# Changes to a minibinder against Neodiprion lysozyme

The target is lysozyme from Neodiprion: MSGLIRRGLTATVILAILLTPDSISAKKYTRRELARGLMSLGVSKDDIAMWICIATHESGLDSDAINRCNDDSSWDHGLWQINDKYWVGRNRRGGACGFSAAEVRGDNLANAVQCVRYILDEHRRLQGDGWLAWSVYSDQRHCRGDLSSYVEGCF

The starting binder is: SEKEKIRKVIKNAVKGVREILRESPDEDEDDVKKKIERTVFIMASGFKFEDIEEELDEAIESGNNSEEDQEILEILKKQLIKRAKRLGL

In silico complex, binder last:
Amino acid sequence: MSGLIRRGLTATVILAILLTPDSISAKKYTRRELARGLMSLGVSKDDIAMWICIATHESGLDSDAINRCNDDSSWDHGLWQINDKYWVGRNRRGGACGFSAAEVRGDNLANAVQCVRYILDEHRRLQGDGWLAWSVYSDQRHCRGDLSSYVEGCF
Amino acid sequence: SEKEKIRKVIKNAVKGVREILRESPDEDEDDVKKKIERTVFIMASGFKFEDIEEELDEAIESGNNSEEDQEILEILKKQLIKRAKRLGL
């Protein structure tokens, strides 16, 4: 009763794990992949270069990136480093966007885009420029002027 | 100028909080607090604490505010100071 049945069940579980698709890995976008994903989600061509620039400097295009070093103990998540104090919930749905942090990381581009559009609109309404939400832009270090290099070869 | 930009942002924050308070008479108090906290976070983005505090104090002391807007400015100041203390500013 013990060894053979348990070996059968153990082997089945081990085989199921080994046959798990490679899609478990973190999604790192190329500029072309991100540009096409943004287009398919209805993001204007005028904004695509900016979103790619911001994602490049915030996360290195790593949709699973997490920054745990904020002074207020919040974390920033994904391509555009969405904050889990104000915009999403760390362990469950929350924040102004109504997603969990996990729901805006990884292969969840539609959720991430919906949330960053909301963030952009709030900062546009309150500060007159929605891109000020991202320090890479607001500090004038990056993502200013001609951004065509960020979409070179993407269309 | 920087002062003019801060005054505009404060004006927009006052309008934003006014809308929150008027549109949420039955909303849970914690949800209203979170909305106001987020408004203060956005208001403070990209400016030094001292510069926003100065312009907010000038708006509070101006004597040109409705009773409602005066209360909102005081709320914004209280939340700005709370945020600054949490961040060590």

Every structure and outcome here is a computed prediction, and none comes from the lab.

## S45R

Is S45R worth synthesizing for tighter binding? No, it is predicted to bind far worse than the parent sequence, meaning the best design so far. The binder's Ser45, in a loop, makes a backbone hydrogen bond to the target's Gln127. With arginine the complex cannot be placed reliably, perhaps because this spot has little room for a long, charged side chain.

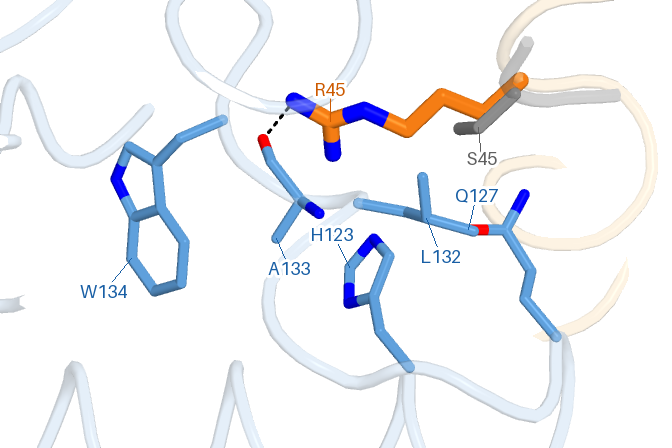
S45R near the target's His123, Gln127 and Leu132, with the old side chain gray, the new one orange and target residues blue. Only one of the repeated predictions is pictured each time, with dashes for its possible hydrogen bonds; some don't hold up in repeat predictions, and the text doesn't count them.

## L87M

Does L87M help or hurt? Neither: predicted binding stays about the same. Leu87, in the binder's fourth helix, rests against the target's Asp72. Methionine only grazes the neighbouring Asp71, and the binder's Arg83 loses its hydrogen bond to the target's Tyr86. These contacts seem to matter little here, and the parent sequence stays.

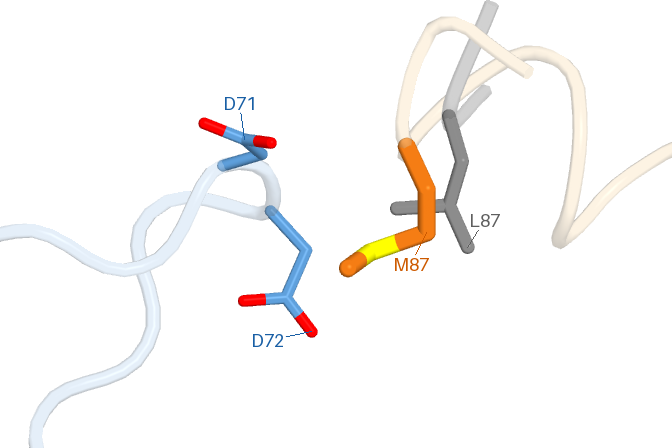
L87M beside the target's Asp71 and Asp72.

## R38P

Is the R38P variant a better binder than the parent sequence? No, it is predicted to be a far poorer one. Arg38, in the binder's second helix, lies against the target's Tyr86, Trp87 and Ala96. Proline gives no dependable model of the complex. It removes the long side chain, a likely cost, and may also distort the helix.

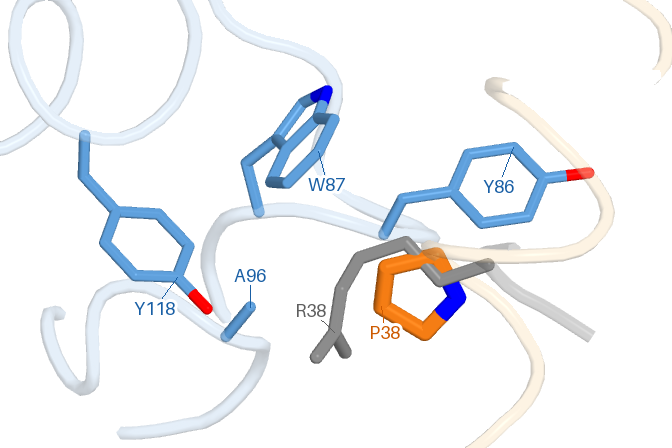
R38P with the target's Tyr86, Trp87, Ala96 and Tyr118.

## I42L

What does I42L do to complex formation? It is predicted to disfavour it strongly. Ile42, in the binder's second helix, nestles against the target's Trp87, His123 and Leu126, while its backbone hydrogen-bonds to Gln127. Leucine leaves the binding arrangement uncertain. The two side chains are equal in size but branch at different carbons, so shape appears to matter.

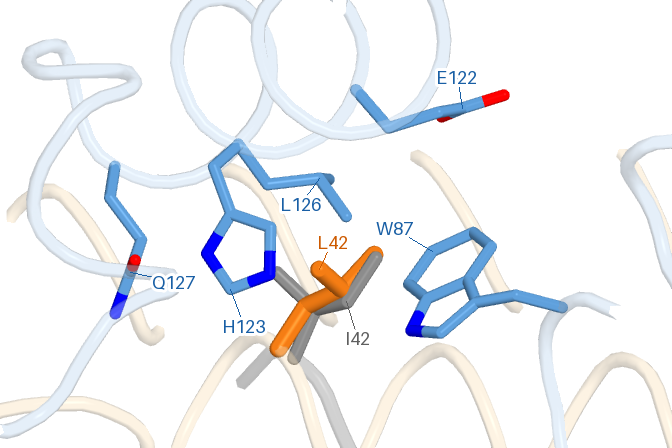
I42L among the target's Trp87, Glu122, His123, Leu126 and Gln127.

## I42V

True or false: I42V changes binding very little? False; predicted binding deteriorates, though less than with leucine. Valine keeps the binder's contacts at this position and adds one with the target's Glu122, so the contacts alone do not explain the decline. Valine branches like isoleucine but is one carbon smaller, and probably fills the space less well.

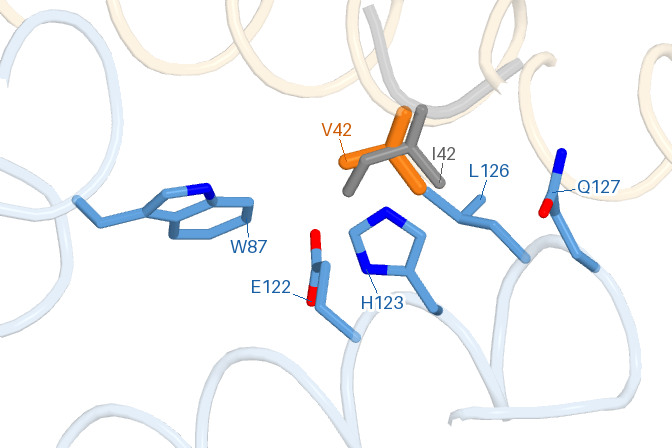
I42V with the target's Trp87, Glu122, His123, Leu126 and Gln127.

## E19W

Would E19W be worth making? No, it is expected to bind worse. Glu19, in the binder's first helix, has no consistent contact with the target, yet with tryptophan the prediction settles on no clear complex. No lost contact accounts for this. Trading a soluble charge for a bulky ring evidently can matter even outside the main contacts.

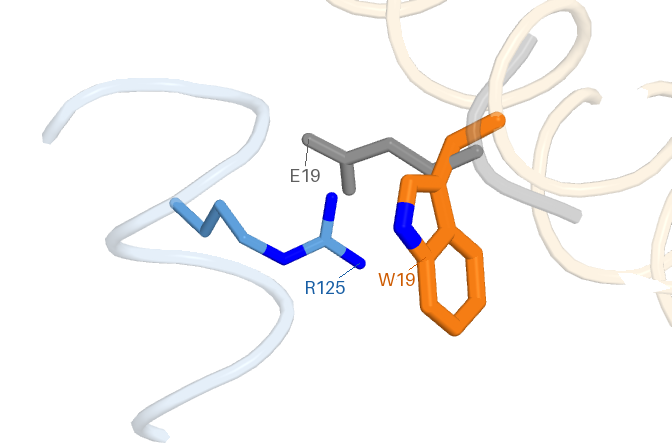
E19W and the target's Arg125.

## R38M

Does R38M hurt or help? It hurts predicted binding badly. Methionine is long, flexible and comfortable in a helix, but the complex becomes uncertain, as it did with proline. Helix distortion therefore seems unlikely to explain both results. The target's Tyr86 and Trp87 may suit the binder's arginine itself, whose flat, positive tip can lie against aromatic rings.

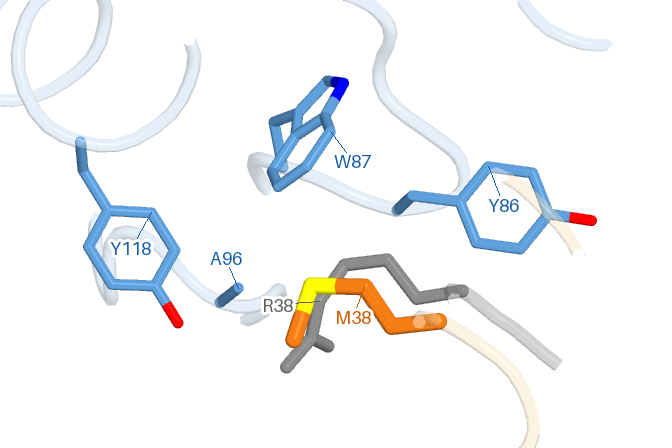
R38M near the target's Tyr86, Trp87, Ala96 and Tyr118.

## T39K

Does T39K make a better binder than the parent sequence? No, a much poorer one is predicted. Thr39, in the binder's second helix, just brushes the target's Leu126, and lysine yields no trustworthy placement. Losing so light a contact explains little. Lysine might crowd the interface or be repelled by the target's nearby Arg125.

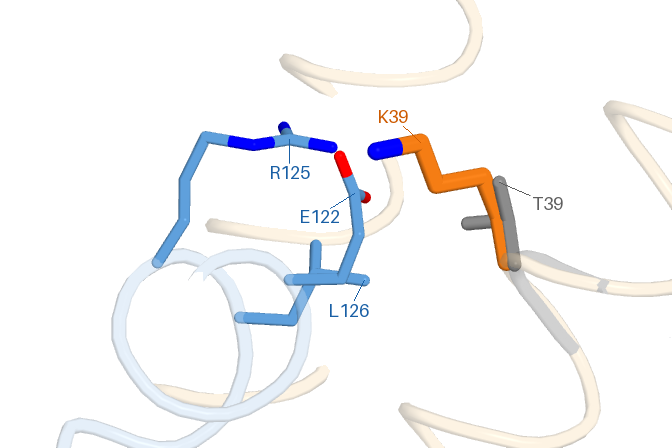
T39K laid onto the earlier design's pose, with the target's Glu122, Arg125 and Leu126.

## N12V

How does N12V affect complex formation? It is predicted to work strongly against it. Asn12, in the binder's first helix, touches the target's Leu126 and hydrogen-bonds to its backbone. With valine, no convincing complex emerges. Its nonpolar side chain cannot make that bond, which may be needed to position this helix.

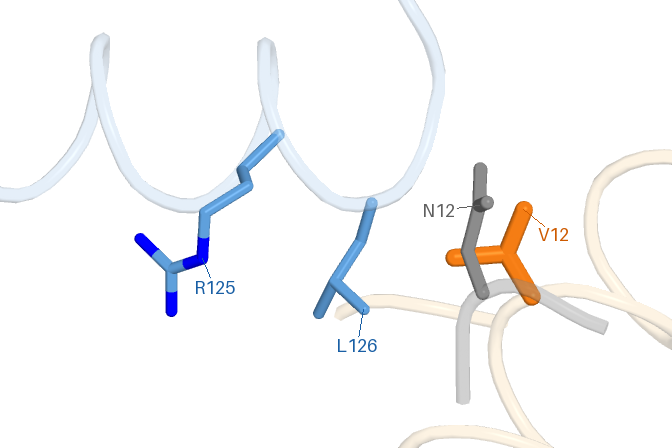
N12V beside the target's Arg125 and Leu126.

## R86E

True or false: R86E leaves binding much as it is? False; predicted binding improves greatly. Arg86, in the binder's fourth helix, holds a positive charge close to the target's positive Lys85. Glutamate turns this repulsion into a salt bridge, the likeliest source of the gain.

Other contacts shift too. The binder's Arg83 gains a salt bridge with the target's Asp72 and settles against Tyr86, and the binder's Met43 gains a backbone hydrogen bond to the target's Gln127. Meanwhile, the binder's Glu37 gives up its own salt bridge to Lys85 and its packing against Tyr86. This variant becomes the parent sequence.

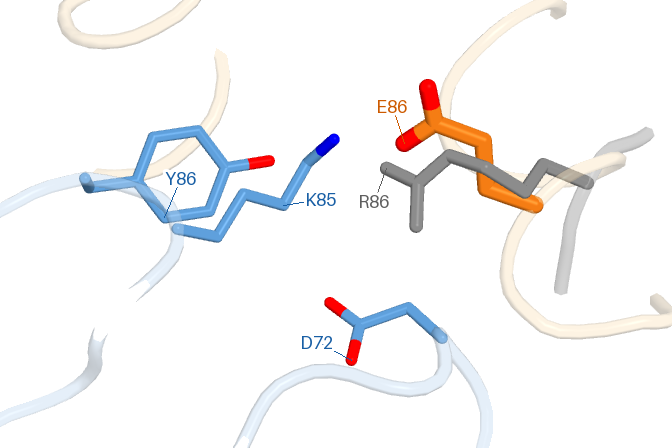
R86E with the target's Asp72, Lys85 and Tyr86.

## I42V with Glu86 in place

Is I42V worth synthesizing on this new parent sequence? No, it is again predicted to bind worse. The binder's Ile42 now reaches the target's Glu122 as well as Trp87, His123 and Leu126. Valine loses Glu122 but keeps the rest, including the backbone bond to Gln127. Since it gained that same contact earlier and also fell behind, its smaller volume is the more consistent explanation.

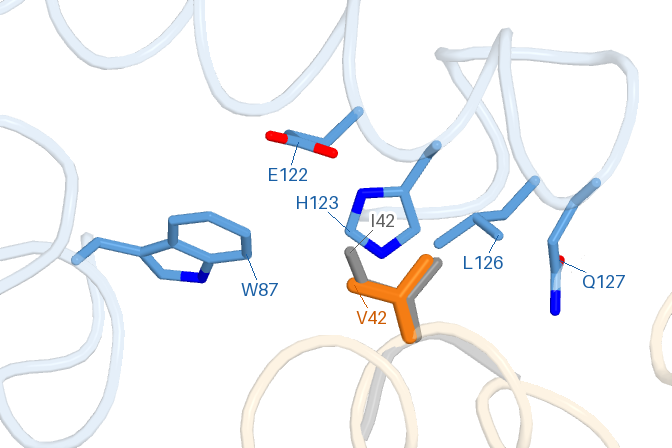
I42V on the Glu86 binder, among the target's Trp87, Glu122, His123, Leu126 and Gln127.

## F41L

Is F41L a help or a hindrance? A hindrance, according to the prediction. Phe41, in the binder's second helix, sits against the target's Tyr86 and Trp87. Leucine touches both, and the binder's Arg38 picks up contact with Tyr86. Touching the same residues need not mean fitting them equally well: a flat ring probably suits these aromatic neighbours better.

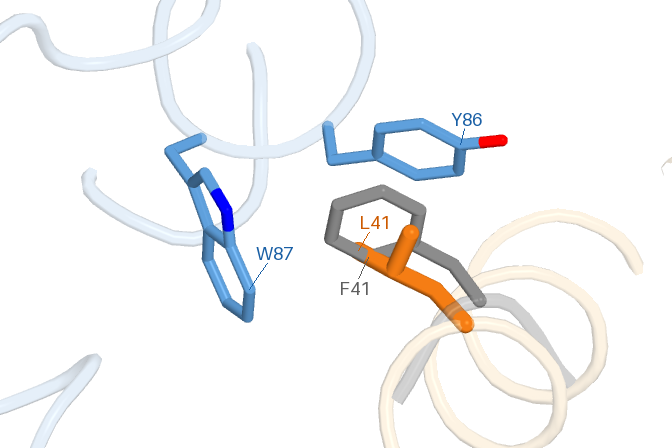
F41L against the target's Tyr86 and Trp87.

## E37L

Does the E37L variant outdo the parent sequence? No, it is modelled as a far poorer binder. Glu37, in the binder's second helix, now makes only glancing contact with the target's Tyr86, and so does leucine. The contacts leave this large drop unexplained. Possibly the negative charge still helps, either within the binder or at a distance from the target's Lys85.

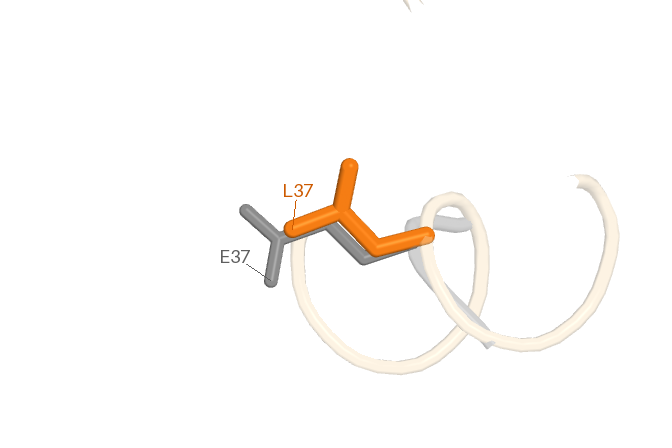
E37L, with no target residue close enough to be drawn.

## F41I

What should we expect of complex formation with F41I? It is predicted to be heavily disfavoured. Where the binder's Phe41 meets both Tyr86 and Trp87 of the target, isoleucine meets only Tyr86. The binder's Arg38 gains contact with Tyr86, while its Leu87 loses the target's Asp72. Isoleucine lacks the ring and, unlike leucine, misses Trp87, which may be why it fares worse still.

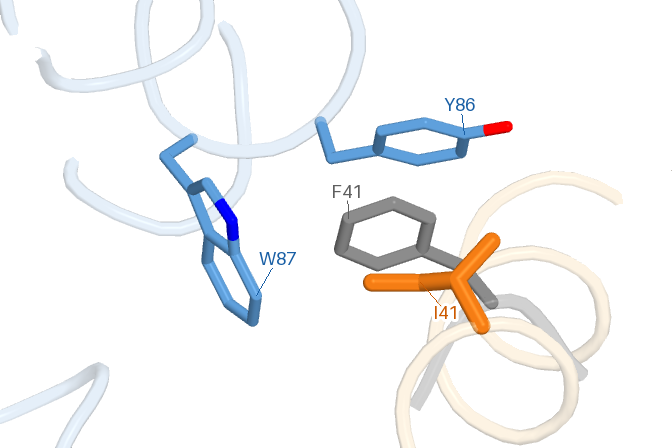
F41I beside the target's Tyr86 and Trp87.

## I42S

True or false: I42S makes little difference? False; modelled binding deteriorates sharply. The binder's Ile42 is in contact with the target's Trp87, Glu122, His123 and Leu126, and serine leaves no well-defined complex. Being small and polar, it probably cannot fill this partly hydrophobic site. Together with leucine and valine, it suggests that both bulk and branching count.

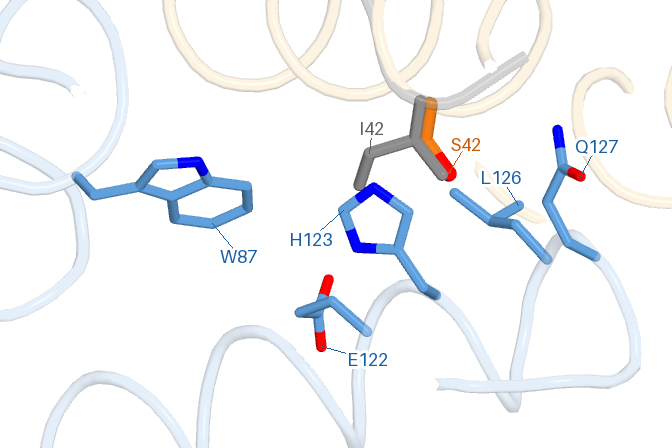
I42S laid onto the earlier design's pose, with the target's Trp87, Glu122, His123, Leu126 and Gln127.

## F47R

Is F47R worth making for tighter binding? Yes, it is predicted to bind better. Phe47, in the binder's loop after the second helix, scarcely reaches the target's Gln127. Arginine both lies against that residue and hydrogen-bonds to it. A flexible hydrogen-bond donor plausibly suits a polar glutamine better than a nonpolar ring does. F47R joins R86E in the parent sequence.

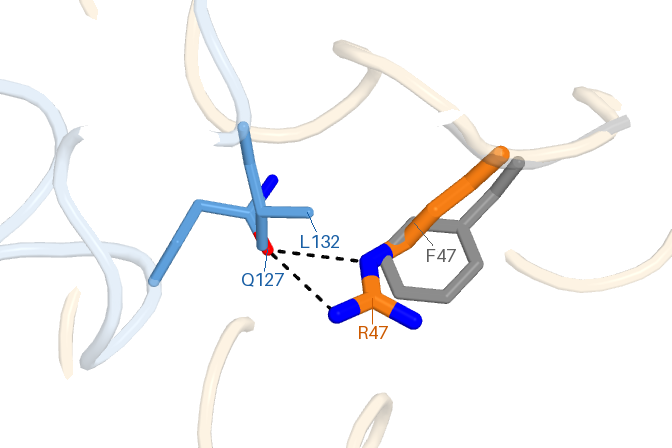
F47R near the target's Gln127 and Leu132.

## F41I with Glu86 and Arg47 in place

Does F41I help or hurt now? Once more it hurts predicted binding severely. The binder's position 41 again keeps the target's Tyr86 and loses Trp87. The same loss on two parent sequences strengthens the inference that this position needs to reach both rings.

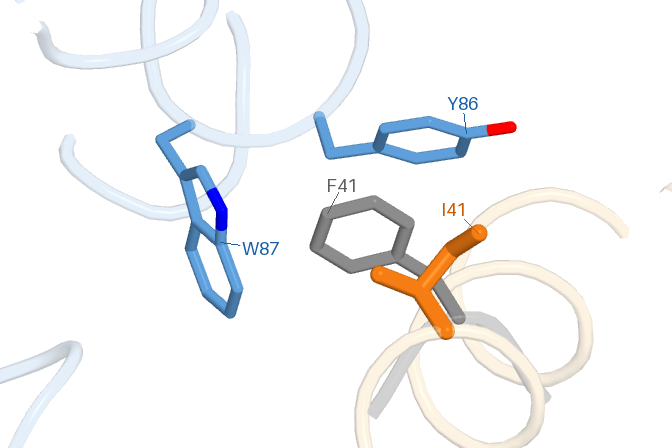
F41I on the Glu86 and Arg47 binder, with the target's Tyr86 and Trp87.

## What this target wants from a binder

The best design carries R86E and F47R. It is predicted to bind far better than the starting binder, and its interface is modelled with confidence.

Its sequence is: SEKEKIRKVIKNAVKGVREILRESPDEDEDDVKKKIERTVFIMASGRKFEDIEEELDEAIESGNNSEEDQEILEILKKQLIKRAKELGL

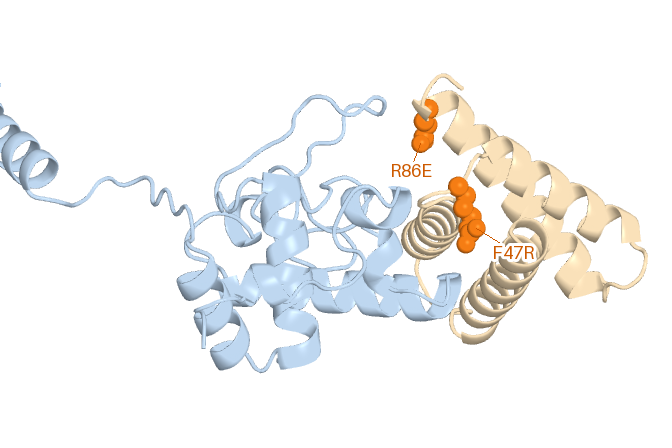
The whole final complex, with the target pale blue, the binder pale orange and the side chains that differ from the start as orange spheres.

The predictions favour a closely fitted second helix in the binder. That means arginine at 38 against the target's Trp87 and Ala96, an aromatic ring at 41 across Tyr86 and Trp87, and isoleucine at 42 among Trp87, Glu122, His123 and Leu126. Every replacement tried at these positions lowers predicted binding, even the conservative ones.

Around that core, they favour matched charges and hydrogen bonds. The binder's position 86 does best with a negative charge facing the target's Lys85, while the binder's Arg83 pairs with the target's Asp72. The target's Leu126 backbone takes a hydrogen bond from the binder's Asn12. The target's Gln127 is held by the binder's Val9, by backbone bonds from positions 42, 43 and 45, and by a long polar side chain, arginine, at 47. The binder's position 87 accepts leucine or methionine.

The predictions argue against a positive charge at binder position 86, long basic side chains at 39 or 45, and valine in place of Asn12. They also discourage the hydrophobic replacements tried for the binder's Glu19 and Glu37: a residue with little or no target contact is not necessarily free to change.